Scientist: What is the target, and where is the site?

Colleague: It is a fungal stress-response A/B barrel domain-containing protein. The site is mostly helical, with adjoining loop and strand residues. All structures and outcomes here come from computation, not experiment.

Scientist: The target sequence is: MAPVTRFAAFKYKPGTTNEQKRASLDGLIKLYEDNAHMVDVGPRGGANNSTEGFDKGFDVVFTVVFKSKAHRDEFVPDPAHLAYKESIMSIVEDVIVYDYEEGVFGY

The starting nanobody, numbered sequentially along its chain, is: EVQLVESGGGLVQPGRSLTLSCAASGSRFSEGVAGWYRQAPGKQRELVAAIYGGSTGYADSVKGRFTISRDNAKNSIYLQMNSLRPEDTALYYCARIALYFPLKYYWGQGTQVTVSS

Predicted structure:
């Protein structure tokens, strides 16, 4: 079963405090700790520090490697995952998510 | 307009089974995450089970006893509830996540399940 890498980026709402950002990060870390059976690597991430103007206003990036497509698919309707999404609605304006298999481009 | 209509609730003895049904119009269950929530008197609404594509997720309190399923042709989801316990007594809501950002749900009006002797 090929691993699936998730790249996720958050754009915070204006006025989001560092305390709120830390709570969101801690919640994300706990979400994946509680679902470690699905995950090979991560979450790994950090705040955007790029300087070239291509960040599209997104503030923070996280990467996770799921053990397989089946594990990634199990994560989607996971109750803790859905609860986490609800918990961040007050501070997150937008999210980007890409899922891919390493080296698979289709060309 | 999106409408979700639950049915199948009722009064049942502990250890027995019920099947809840939810039919949707104006939105397709096949196109996103759908699920069942419940709210007992004096408690917050909690997720019971969710389905997306071929994958399901369950609250710990119902694993092994409840099964969620979807029939795409009927645009319906179901909750098979086996080995019912008094603590399963609640108003059960069908839900579908409409948008993630901002997070928006469509909710049914609920169907009551009461488990008592």
């Amino acid at each position: 079963m090929a691993p699936v890498t998730r790249f996720a980026a958050f754009k915070y709402k204006p006025g989001t405090t560092n305390e709120q950002k830390r709570a969101s990060l801690d919640g994300l870390i706990k979400l994946y700790e509680d679902n470690a059976h699905m995950v090979d690597v991560g979450p790994r991430g950090g705040a955007n520090n790029s300087t070239e103007g291509f960040d599209k206003g997104f503030d923070v990036v996280f990467t996770v490697v799921f053990k397989s497509k089946a594990h990634r698919d199990e994560f989607v309707p996971d109750p803790a995952h859905l609860a986490y999404k609800e918990s961040i609605m007050s501070i997150v304006e937008d999210v980007i998510v890409y899922d891919y298999e390493e080296g698979v481009f289709g060309y | 307009e999106v409408q979700l209509v639950e049915s199948g609730g009722g009064l049942v003895q502990p250890g027995r089974s019920l099947t809840l049904s939810c039919a949707a119009s104006g939105s397709r269950f096949s196109e996103g995450v759908a699920g069942w929530y419940r709210q007992a008197p004096g408690k917050q609404r909690e997720l019971v089970a969710a389905i997306y594509g071929g994958s399901t997720g369950y609250a710990d309190s119902v694993k092994g006893r409840f099964t969620i399923s979807r029939d795409n042709a009927k645009n319906s989801i179901y909750l098979q509830m086996n080995s019912l316990r008094p603590e399963d007594t609640a108003l059960y809501y069908c839900a579908r996540i409409a948008l993630y950002f901002p997070l928006k749900y469509y909710w049914g009006q609920g169907t009551q399940v009461t488990v008592s002797s």

How do they meet?

Colleague: The binder's Val33 and Leu47 rest on target Leu82, while its CDR2 loop gathers around target Pro77. Binder Tyr37 and Tyr105 hydrogen-bond to target Glu86, and CDR3 reaches target Met89.

Scientist: Each candidate alters the best binder so far, the parent. Rate T56S with G57D as positive, negative or null for affinity.

Colleague: Strongly negative, the predictions say. Both CDR2 residues originally graze target Pro77, and the candidate has no reliable placement. Position 57 may need glycine's smallness or flexibility, though the changes aren't separated.

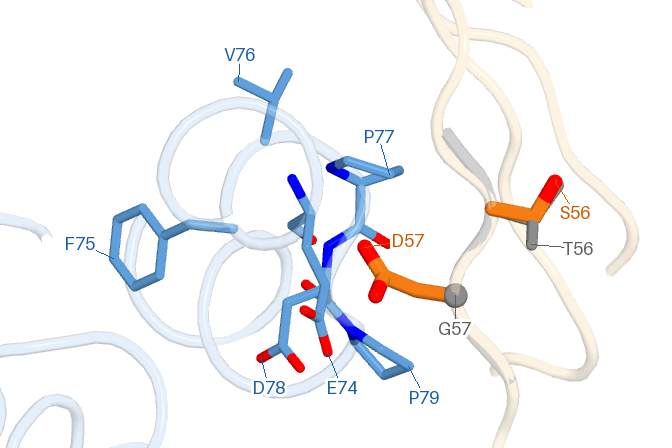
G57D and T56S, overlaid on the parent's pose near target Pro77 and Pro79, with old side chains gray, new ones orange and target residues blue. The close-ups each come from a single predicted structure, whose polar contacts are dashed; some don't hold up in repeat predictions, and the text doesn't count them.

Scientist: How does S55K with Y58F change affinity?

Colleague: It is predicted to lower it. Binder Lys55 touches more of the target, including Ala70 and Glu74, but loses serine's hydrogen bond to the target's Asp73 backbone, which may matter more. Binder position 58 stays peripheral.

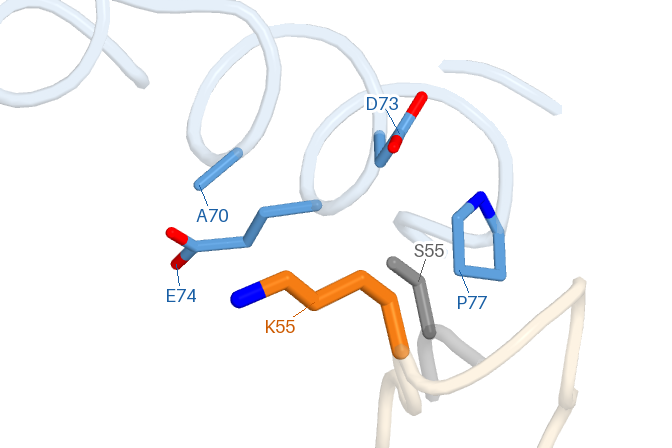
S55K beside target Ala70, Asp73, Glu74 and Pro77.

Scientist: For V33L with L99P, which way does binding move?

Colleague: Upward in the predictions, making this the parent. In CDR1, Leu33 keeps valine's contact with target Leu82 and also reaches Pro77, plausibly filling a hydrophobic gap. Binder position 99 has no lasting contact either way, though proline could help shape CDR3.

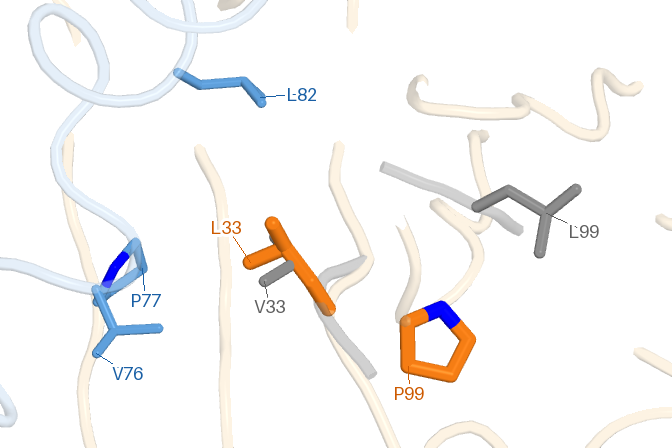
V33L and L99P with target Val76, Pro77 and Leu82.

Scientist: How would you rate Y52W with F101R?

Colleague: Strongly negative for predicted affinity. In the parent, Tyr52 lies against target Val76 and Pro77, and Phe101 against a largely hydrophobic target patch including Ile88, Met89 and Val95. No convincing binding arrangement emerges, so added bulk, added charge or both could be responsible.

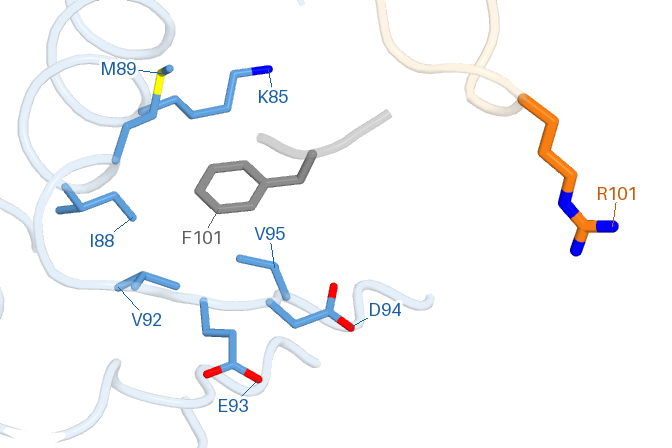
F101R, overlaid on the parent's pose near target Ile88, Met89 and Val95.

Scientist: What does T56K with Y105R do to affinity?

Colleague: It is expected to lower it sharply. Binder Arg105 forms a salt bridge with target Glu86, replacing tyrosine's hydrogen bond and packing, while binder position 56 stays marginal. Charge pairing may be a poor substitute for the ring's fit.

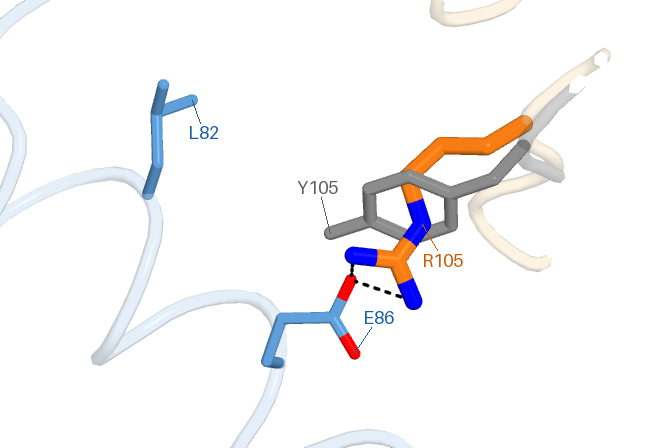
Y105R beside target Leu82 and Glu86.

Scientist: Which direction does binding take with I51Y and G57F?

Colleague: Steeply downward, as modelled. Both original residues only brush target Pro77, and the candidate cannot be placed with confidence. Two new rings may crowd or distort CDR2.

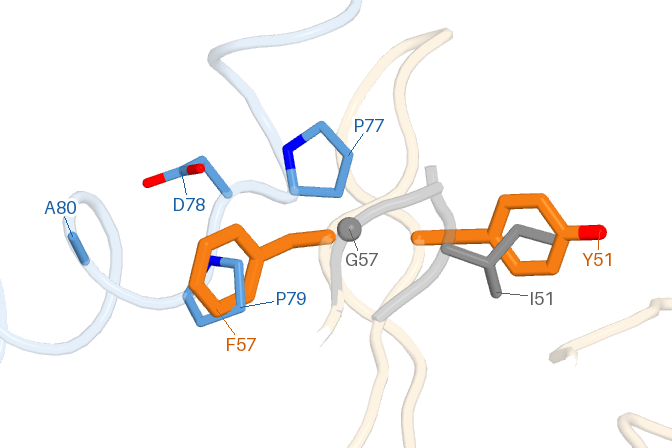
G57F and I51Y, overlaid on the parent's pose near target Pro77 and Pro79.

Scientist: Is T56F with F101N positive, negative or null?

Colleague: Positive for predicted affinity, and both changes carry forward. Binder Asn101 gives up phenylalanine's hydrophobic contacts, and Phe56 merely skims target Pro77, so neither explains the gain directly. Resettling elsewhere might: binder Leu33 adds packing against target Val76, and binder Tyr37 against target Glu86. Binder Leu103 trades target Lys85 and Met89 for Val92.

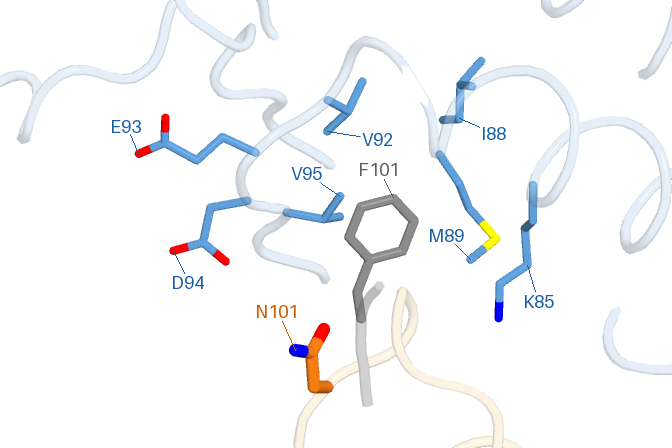
F101N with target Ile88, Met89, Val92 and Val95.

Scientist: How does I97D with Y100N affect affinity?

Colleague: It is predicted to raise it, giving a new parent. Where isoleucine hardly met target Lys85, binder Asp97 forms a salt bridge. The binder's Pro102 backbone also hydrogen-bonds to that lysine, and its Leu103 gains target Ile88 and Met89. Charge pairing is a plausible cause, though binder Asn100, without a stable contact, could help indirectly.

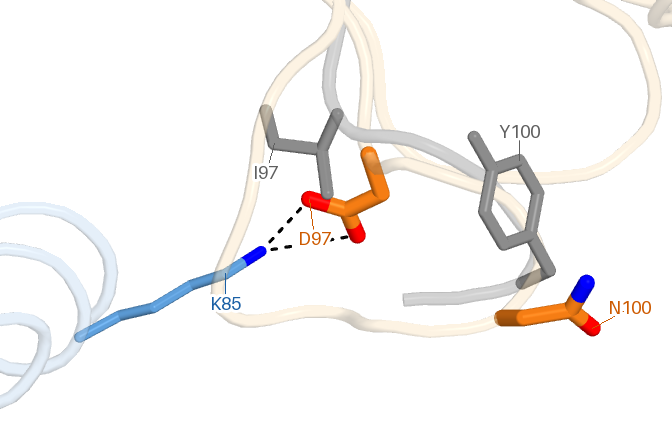
I97D and Y100N with target Lys85.

Scientist: Where does binding go with L33W and Y52M?

Colleague: Far downward, by prediction. Binder Trp33 loses leucine's packing against target Val76, Pro77 and Leu82, while binder Met52 keeps only target Val76. The salt bridge to target Lys85 disappears too. Tryptophan may be too large here, and methionine may cover less than tyrosine's flat ring.

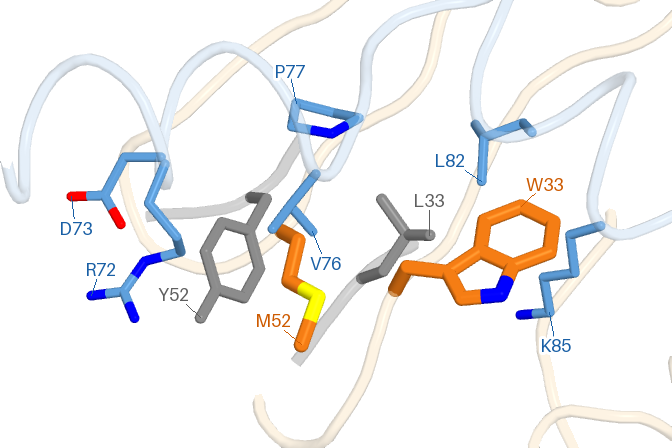
Y52M and L33W near target Val76, Pro77, Leu82 and Lys85.

Scientist: Rate G57W with L103F.

Colleague: Strongly negative for computed affinity, with no trustworthy placement. The parent's Leu103 nestles among target Ile88, Met89, Val92, Asp94 and Val95. Phenylalanine may fit poorly there, but replacing binder Gly57 could be enough to explain the result.

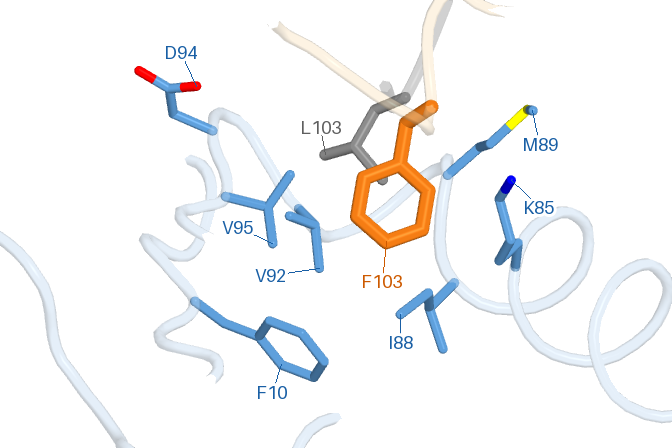
L103F among target Ile88, Met89, Val92 and Val95.

Scientist: How does affinity respond to S55Y with G57Y?

Colleague: It is expected to fall steeply, and no dependable complex emerges. The candidate removes both the serine that bonds to the target's Asp73 backbone and the glycine beside target Pro77 and Pro79, perhaps overfilling a close approach.

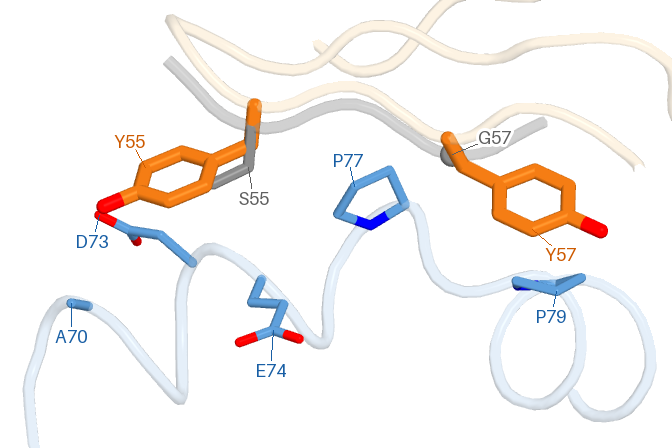
S55Y and G57Y near target Asp73, Pro77 and Pro79.

Scientist: For Y52D with G57I, what is the direction?

Colleague: Downward: predicted binding deteriorates greatly. Binder Asp52 loses tyrosine's packing, Ile57 meets target Asp73, and the nanobody shifts. Its Tyr37 leaves target Glu86 for Pro77 and Pro79, so the disturbance reaches from CDR2 to the framework contacts.

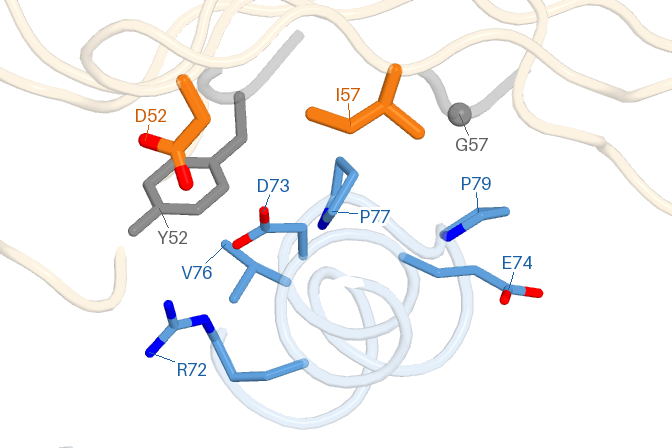
Y52D and G57I near target Asp73, Val76 and Pro77.

Scientist: What rating does N101K with P102Y get?

Colleague: Null, with predicted affinity about the same, so the parent stays. Binder Tyr102 leans on target Glu93, whereas proline touched target Val95 and made a backbone hydrogen bond to Lys85. The exchange may balance out, and binder Lys101 finds no regular partner.

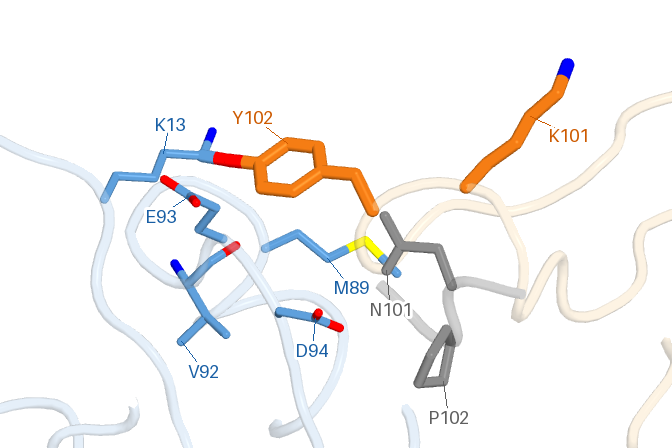
P102Y and N101K near target Glu93 and Asp94, with the parent overlaid on the new pose.

Scientist: How does Y58M with D97Y change affinity?

Colleague: It lowers it in the predictions. Binder Tyr97 lies against target Leu82 and Lys85 but cannot form the salt bridge. Binder Pro102 loses its hydrogen bond, and Leu33 and Leu103 each lose some packing. Binder position 58 remains peripheral, so the missing charge is the likelier cause.

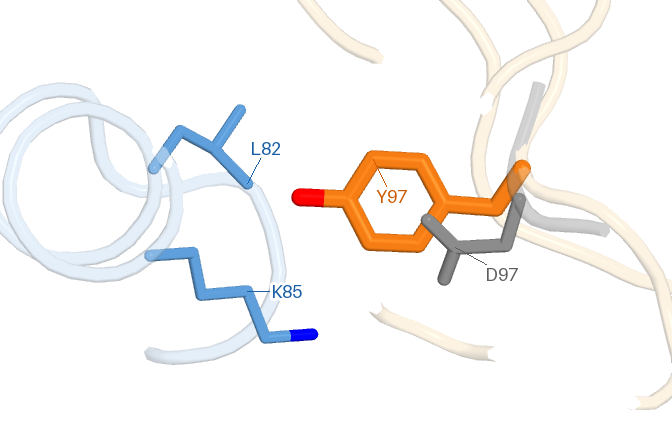
D97Y beside target Leu82 and Lys85.

Scientist: Which way does S55Y with Y105H move binding?

Colleague: Downward, as computed. Binder Tyr55 touches target Asp73, Glu74 and Pro77 without serine's hydrogen bond. Binder His105 retains only target Met89, and binder Tyr37 also lets go of target Glu86. The added packing apparently cannot repay the lost hydrogen bonds.

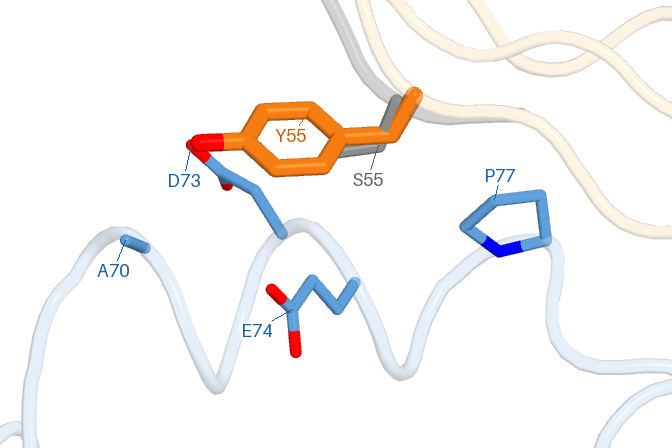
S55Y beside target Asp73, Glu74 and Pro77.

Scientist: Rate D97L with Y105N for affinity.

Colleague: Negative is the prediction. Binder Leu97 cannot pair with the charge of target Lys85, and binder Asn105 seems too short to keep tyrosine's contacts with target Lys85, Glu86 and Met89. Either loss could matter.

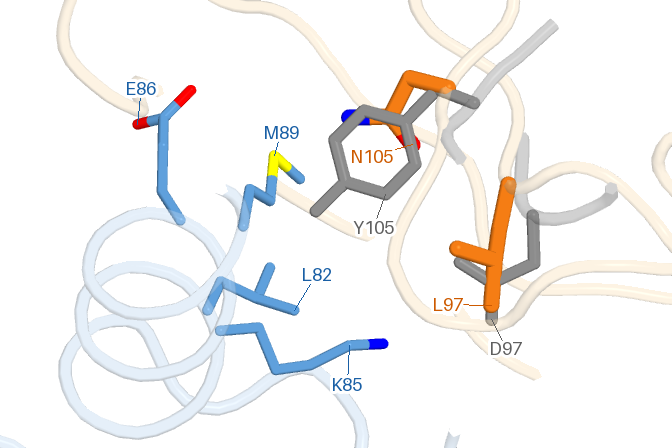
Y105N and D97L near target Lys85, Glu86 and Met89.

Scientist: Which design comes out best overall?

Colleague: The one carrying V33L, T56F, I97D, L99P, Y100N and F101N. It is predicted to bind far better than the start, with a confidently modelled interface. Its sequence is: EVQLVESGGGLVQPGRSLTLSCAASGSRFSEGLAGWYRQAPGKQRELVAAIYGGSFGYADSVKGRFTISRDNAKNSIYLQMNSLRPEDTALYYCARDAPNNPLKYYWGQGTQVTVSS

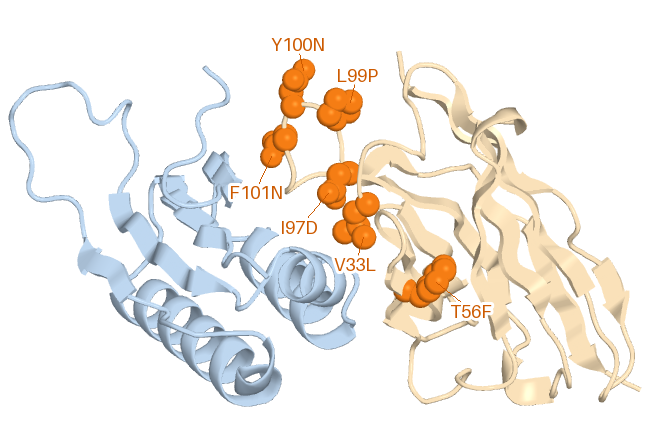
The final complex, with the target pale blue, the binder pale orange and side chains that differ from the start as orange spheres.

Scientist: So what does this target want from a binder?

Colleague: The predictions favor medium-sized hydrophobic side chains on two patches. Binder Leu33 spans target Val76, Pro77 and Leu82, supported by binder Leu47, Ala50 and the Tyr52 ring. Binder Leu103 covers the patch around target Ile88, Met89 and Val95.

They also favor specific polar partners on the binder: a small hydrogen-bonding Ser55 for the target's Asp73 backbone, an acidic Asp97 for its Lys85, and Tyr37 and Tyr105 for its Glu86.

Avoid replacing binder Gly57 or Tyr52, putting a very bulky residue at 33, or trading those polar links for extra packing. Because the changes come in pairs, each position's preference remains an inference.